Side-chain choices in a minibinder against a death-on-curing toxin

This site asks a binder to cover nonpolar and aromatic side chains that lie right beside lysines, arginines and carboxylates. The greasy patches need burying, while the charges around them need a partner or access to water. The surface is mostly helical and belongs to a type II toxin-antitoxin system death-on-curing family toxin from the Asgard group. Every structure and binding outcome here is computed, not measured.

The target sequence: MVSGAYFVRYLSYDEILSIHERLIEVFGGESGIFSTDALENCVSLPMMSVFGTETNPTVWSKAAALLYCILIRHPFVDGNKRTTWTAAKLFLFLNGYDLQVDVDTAEAKILQLLREESSNDSIAKWLEQCSTKI

The starting binder, 75 residues long: FNEFLFIRLGYESGRPVILYVEVPDEVLKKDKKEAKEEVRKLLDEVVKENPGLSIEELEKKIMELLKKKVEEVKQ

The predicted pose of the binder on its target:
Amino acid sequence: MVSGAYFVRYLSYDEILSIHERLIEVFGGESGIFSTDALENCVSLPMMSVFGTETNPTVWSKAAALLYCILIRHPFVDGNKRTTWTAAKLFLFLNGYDLQVDVDTAEAKILQLLREESSNDSIAKWLEQCSTKI
Amino acid sequence: FNEFLFIRLGYESGRPVILYVEVPDEVLKKDKKEAKEEVRKLLDEVVKENPGLSIEELEKKIMELLKKKVEEVKQ
């Protein structure tokens, strides 16, 4: 059934931590992690399976899960918005897609996600609509 | 946050190369090819002037330089 024999390139805990550290170093804010457990859980969501079925089967749903988890669970002291957006963009890039969203549109979407409960499917559809194959 | 700026470097044949770059359109020219080339020229200059820097230190230095340019444009 799986026509996509390609391996998904996931971001590791250390890779996401590196993104966060660099963004704090450059843009400021307080370094630190409120919850390493929350961060580990967010990092694991894209690859999660339940009863042999991937919870997030597409690159879009995987990116959405990562984006939303870090945004909502807020594992870092500061820089969660920048970190999660950058991580989602990098994840899609490493998997062959360029997420083409100007900064104002991205900021509005992030604020909407913080303001209103959103389904992972709706976030994934939006990411797909905004992406192009590299 | 009000701008997207990030760079990830790697090695190709022992030399630092750009794996990923995100820079606001208003900081560099509209043409993405020109923007990418400008960042590559900046990387070459930083490497030449700082031959002992690790890839992590290079990333930080380039991002700080680009951030200054973002601030100048927004002024």

The binder presents an N-terminal loop, two strands and its second helix to the toxin. Each step ranks a variant against the reference, the best design so far. Mutations are always in the binder, and they carry forward only when the variant becomes the reference.

Step 1 is F to L at position 6, in the first strand, where the ring lies against target I19, R22, L23 and T86. The variant shows greatly reduced predicted binding. It has no reliable pose, but leucine may be too small to replace the ring.

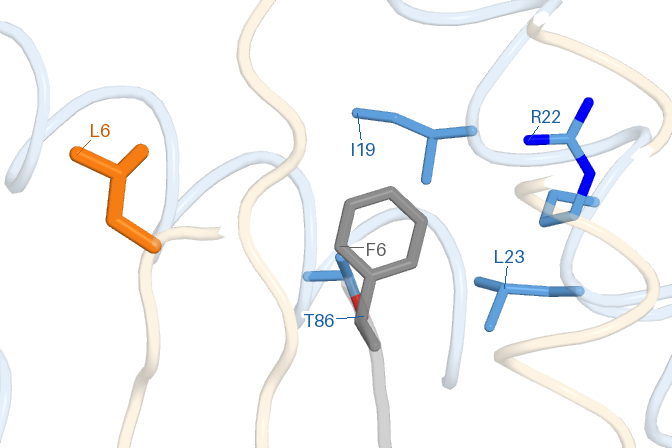
F to L at position 6 on the reference pose, with the old side chain gray, the new one orange and target I19, R22, L23 and T86 blue. In every panel, a dashed line is a polar contact in that particular model; some don't hold up in repeat predictions, and the text doesn't count them.

Step 2 is R to Q at position 8, in the same strand. The arginine hydrogen-bonds to target S18, close to the like charge of target R22. The predicted result is a large loss relative to the reference. The complex is uncertain, though arginine's reach plausibly outweighs any repulsion.

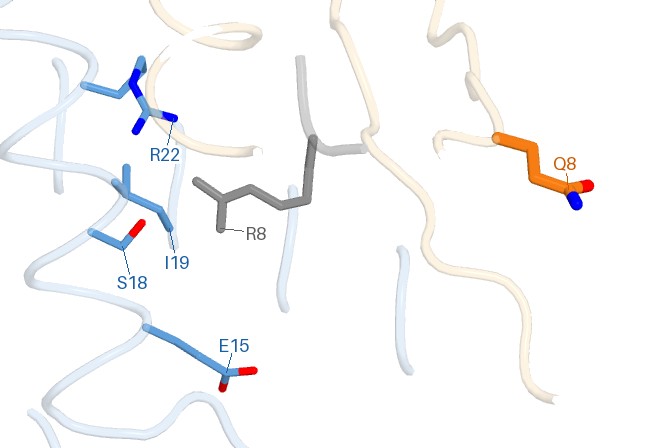
R to Q at position 8 on the reference pose, near target E15, S18, I19 and R22.

Step 3 is E to F at position 22, a second-strand residue salt-bridged to target K89. Predicted binding goes down sharply, with no dependable placement. A bulky nonpolar ring is probably a poor neighbour for the lysine's charge.

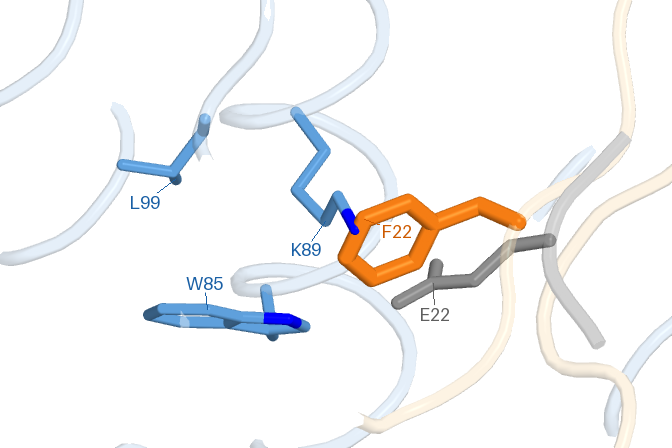
E to F at position 22 on the reference pose, near target W85, K89 and L99.

Step 4 is L to I at position 5, a loop residue resting on target F27. The variant shows improved predicted binding and becomes the reference. I5 still meets F27. Elsewhere, binder F1 gains target V103 and binder E56 gains target R22, while binder K67 loses its packing against target V26. The beta-branched side chain may help by settling the loop differently.

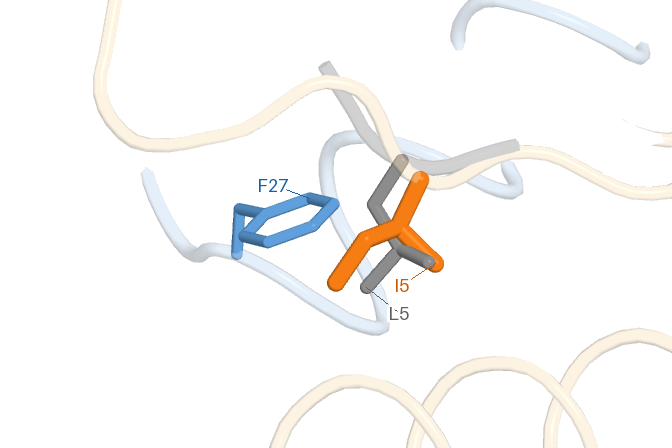
L to I at position 5, beside target F27.

Step 5 combines F to L at position 1 with F to R at position 4, both in the loop. F1 contacts target K81, W85, V103, A106 and E107, with a backbone hydrogen bond to E107, and F4 contacts target W85, D102, V103 and A106. The computed result is a large loss, with no trustworthy pose. Putting a charge on this largely nonpolar patch could be costly, but either mutation may be responsible.

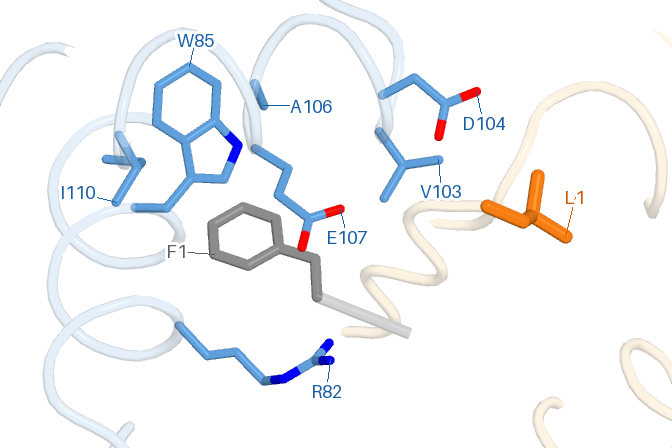
F to L at position 1 on the reference pose, near target W85, V103, A106 and E107.

Step 6 pairs F to V at position 4, on the target's W85 patch, with K to T at position 67. That second-helix lysine hydrogen-bonds to the backbone of target V26 and leans on target F27. Predicted binding falls steeply, and the docking is unresolved. Both replacements are shorter and may fail to reach their partners.

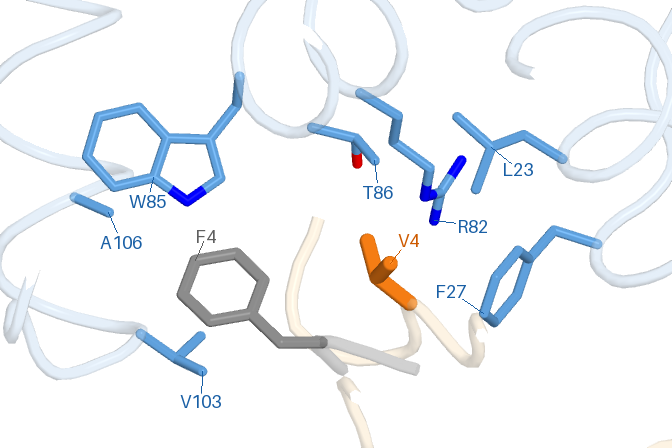
F to V at position 4, with target W85, V103 and A106 among the residues drawn.

Step 7 is F to E at position 1, replacing the ring that spans target K81, W85, V103, A106 and E107. The variant shows reduced predicted binding. E1 only grazes target E107, although binder N2 picks up E107 and binder E3 picks up target F27. Lost nonpolar cover, and an acid placed near another acid, are the likely costs.

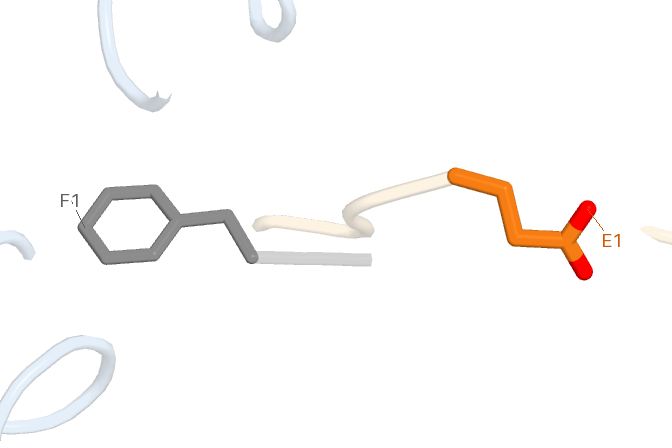
F to E at position 1, with the old binder laid onto the new pose and no target residue near enough to draw.

Step 8 combines F to Y at position 1, beside target W85 and E107, with F to E at position 6, over target I19 and L23. The prediction is a large loss, without a credible complex. Burying a carboxylate at position 6 looks unfavourable, though the tyrosine's share cannot be separated.

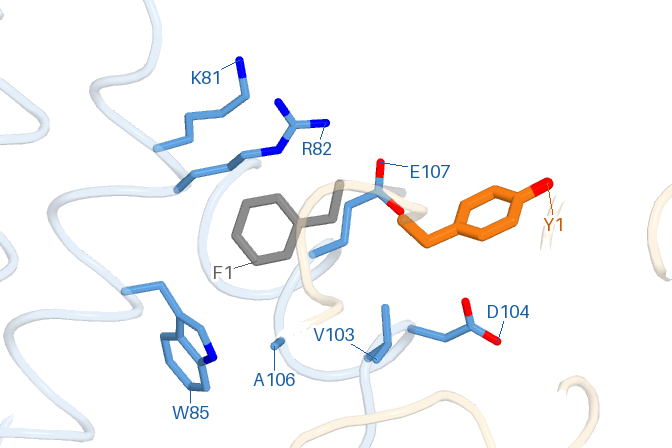
F to Y at position 1, near target K81, W85, V103 and E107.

Step 9 is F to P at position 6, again replacing the ring against target I19, R22, L23 and T86. Modelled binding drops a long way, and no pose is secure. Proline lacks both the aromatic surface and a backbone NH, so it may disturb the strand as well as the contact.

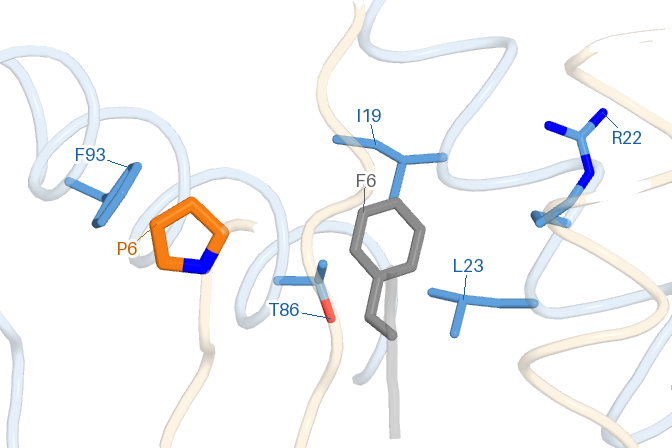
F to P at position 6 on the reference pose, near target I19, R22, L23 and T86.

Step 10 pairs F to W at position 4, against target W85 and V103, with F to I at position 6, against target I19 and T86. The variant shows far weaker predicted binding and cannot be placed reliably. Tryptophan may crowd one site, or isoleucine may underfill the other.

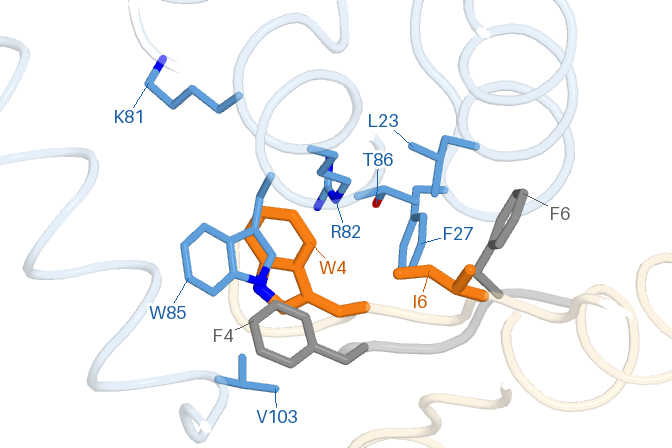
F to W at position 4 and F to I at position 6, near target L23, W85, T86 and V103.

Step 11 makes F to W at both positions 1 and 4, whose rings share target W85, V103 and A106. The computed result is a heavy loss, with the geometry left in doubt. Aromatic character alone seems insufficient, perhaps because the two indoles cannot fit together.

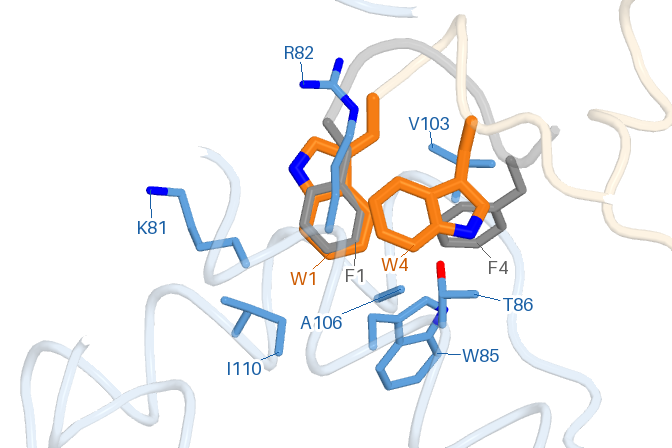
F to W at positions 1 and 4, near target K81, W85, V103 and A106.

Step 12 combines E to W at position 56 with E to L at position 59, in the second helix. Both glutamates touch target R22, and E59 forms a salt bridge with it. Predicted binding goes far down, with no convincing pose. Removing the acids probably leaves that arginine poorly compensated.

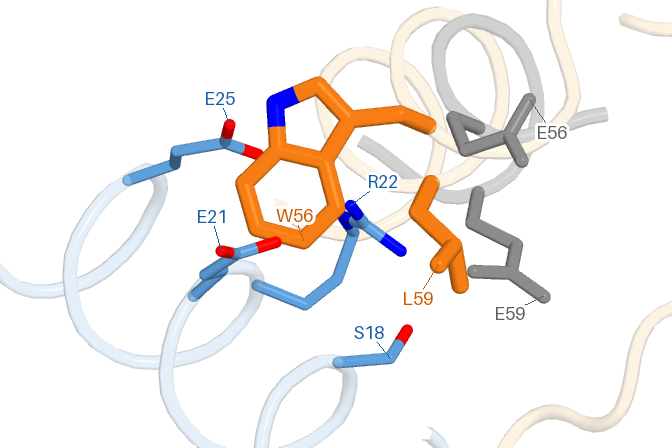
E to W at position 56 and E to L at position 59 on the reference pose, near target S18, E21, R22 and E25.

Step 13 pairs F to M at position 4, on target W85, D102, V103 and A106, with E to S at position 22, the partner of target K89. Predicted binding is essentially unchanged, and the reference stays. M4 keeps W85 and V103, while S22 hydrogen-bonds to K89. A flexible nonpolar chain and a small polar one apparently substitute adequately, at least together.

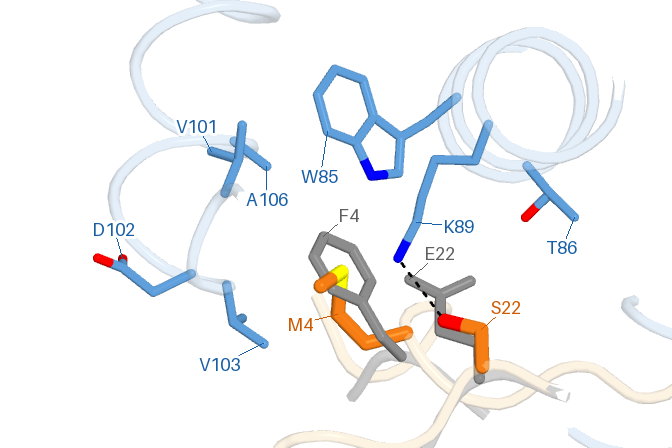
F to M at position 4 and E to S at position 22, near target W85, K89 and V103.

Step 14 makes E to D at positions 22 and 59, shortening the acids that bridge to target K89 and R22 respectively. The predicted result is a large loss, and the pose is uncertain. Since charge is conserved, reach or aspartate's weaker helix preference may matter, but this pair does not isolate either mutation.

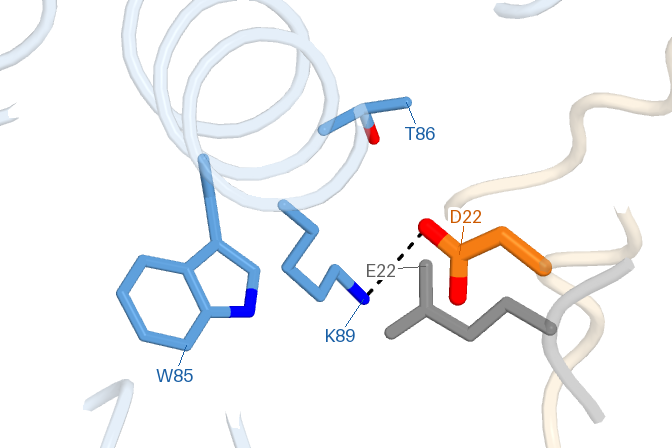
E to D at position 22, near target W85, T86 and K89.

Step 15 is F to H at position 6, at the contact with target I19, R22, L23 and T86. Expected binding falls sharply, leaving no reliable complex. Histidine keeps a flat ring but is smaller and more polar. Taken with leucine and proline, this suggests a need for both phenylalanine's shape and its hydrophobicity.

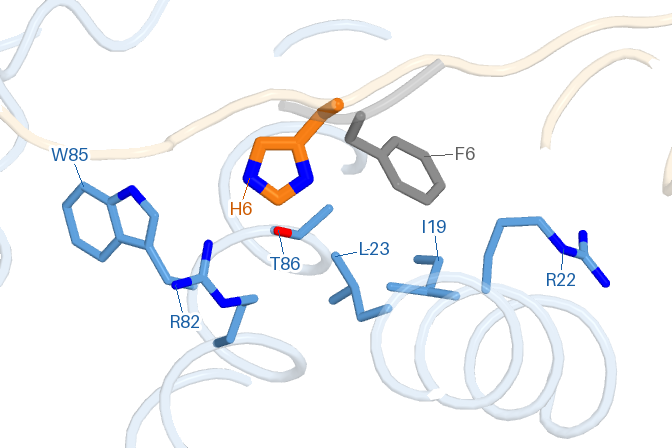
F to H at position 6 on the reference pose, near target I19, R22, L23 and T86.

Step 16 is K to W at position 32, a first-helix residue salt-bridged to target D98. The variant shows reduced predicted binding. W32 lies against target F93 instead, and binder F1 exchanges target V103 for R82. The new aromatic contact seems not to repay the lost charge pair.

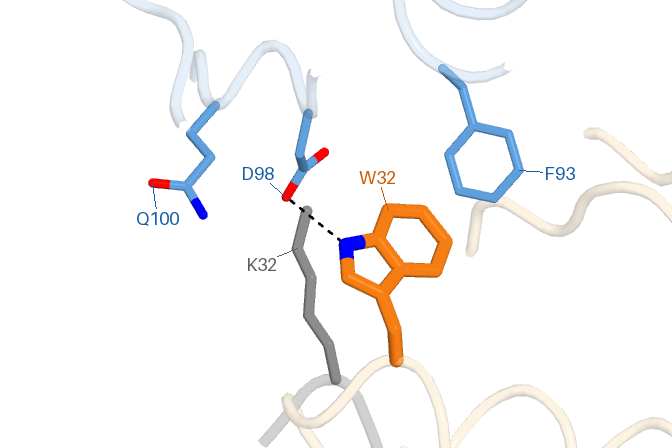
K to W at position 32, near target F93, D98 and Q100.

Step 17 combines I to V at position 7, a first-strand residue with no consistent target contact, and E to D at position 22, opposite target K89. The predicted result is a gain, and this variant becomes the reference. D22 keeps the salt bridge, and V7 still makes no lasting contact. Binder F1 gains target R82 but loses W85 and V103, and binder F6 loses target R22. These contacts do not explain the gain, and neither mutation can take sole credit. Aspartate is tolerated here, however, which points toward position 59 as the trouble in step 14.

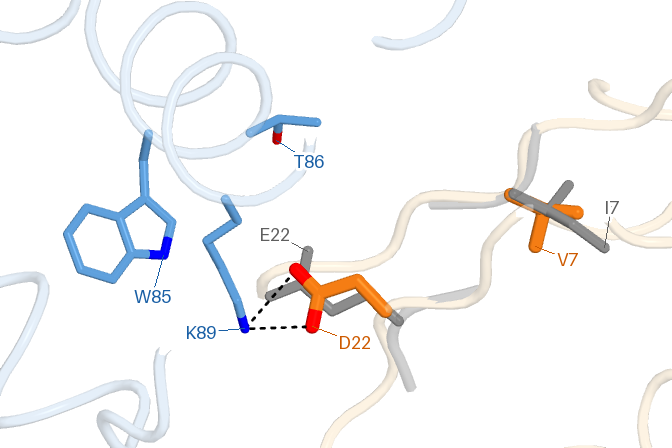
E to D at position 22 and I to V at position 7, with target W85, T86 and K89.

Step 18 applies R to Q at position 8 to this reference, where the arginine still hydrogen-bonds to target S18. Predicted binding goes down steeply. Q8 loses that bond and only brushes target R22 and L90. Target R22 gains contact with binder F6 and a backbone hydrogen bond with binder V7, but loses binder E56. As in step 2, arginine's length or charge appears to matter.

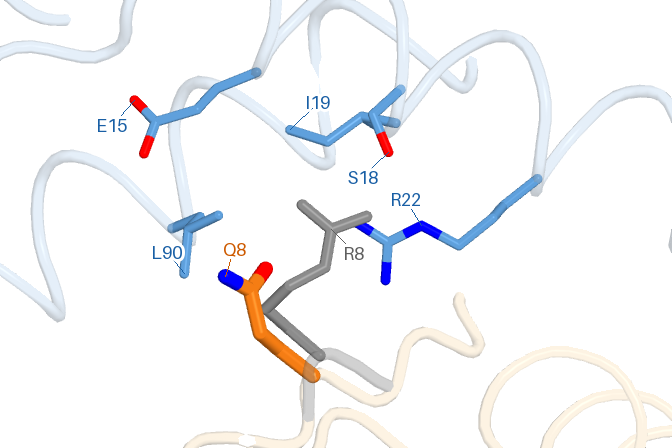
R to Q at position 8, near target E15, S18, R22 and L90.

Step 19 pairs F to P at position 6, now against target I19 and T86, with K to D at position 32, the partner of target D98. The variant shows greatly reduced predicted binding and no settled pose. Proline alone is already costly in step 9, and an acid facing D98 may add repulsion.

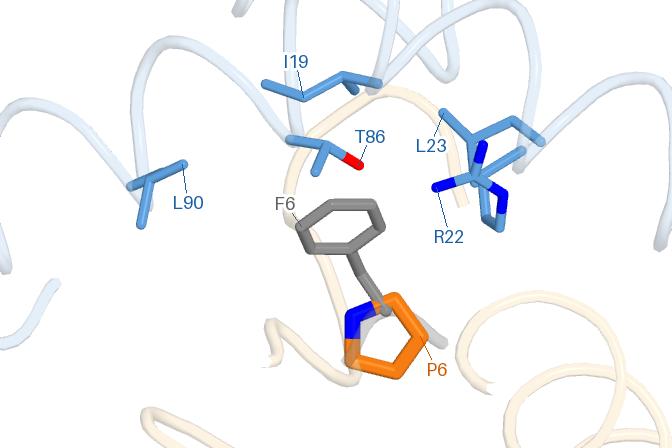
F to P at position 6 on the reference pose, near target I19, R22, L23 and T86.

The best design overall is the step 17 variant, carrying L to I at position 5, I to V at position 7 and E to D at position 22. Its predicted binding is far better than that of the start, and its interface is modelled with confidence.

Its sequence: FNEFIFVRLGYESGRPVILYVDVPDEVLKKDKKEAKEEVRKLLDEVVKENPGLSIEELEKKIMELLKKKVEEVKQ

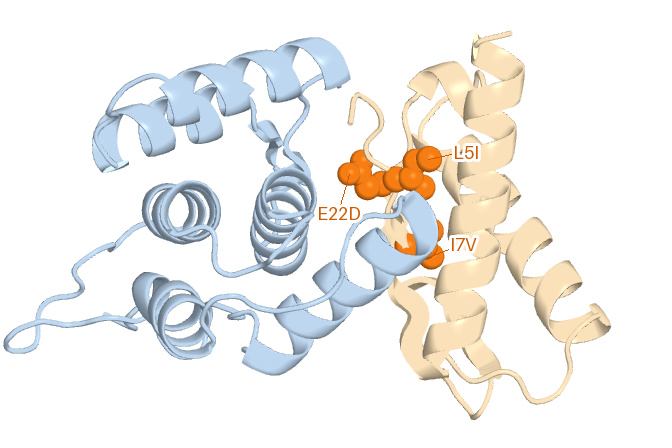
The whole final complex, with the target pale blue, the binder pale orange and side chains that differ from the start as orange spheres.

The predictions favor a closely fitted nonpolar centre. Binder F6 covers target I19 and T86, and every variant replacing it ranks far lower. Binder F1 lies along target K81, R82, E107 and I110, where an acid does worse. Position 4 suits phenylalanine against target W85, V103 and A106, with methionine tolerated alongside S22, and position 5 prefers isoleucine to leucine against target F27. Binder Y20 covers target L90 and F93, though it is never varied.

Around that centre, the predictions favor matched polar partners: binder R8 for target S18, binder K32 for target D98, binder glutamates at 56 and 59 for target R22, and an acid, or possibly serine, at binder position 22 for target K89. They argue against trading these charged residues for bulky hydrophobes, shortening R8 or probably E59, enlarging both loop rings to tryptophan, and putting proline or a polar side chain at position 6.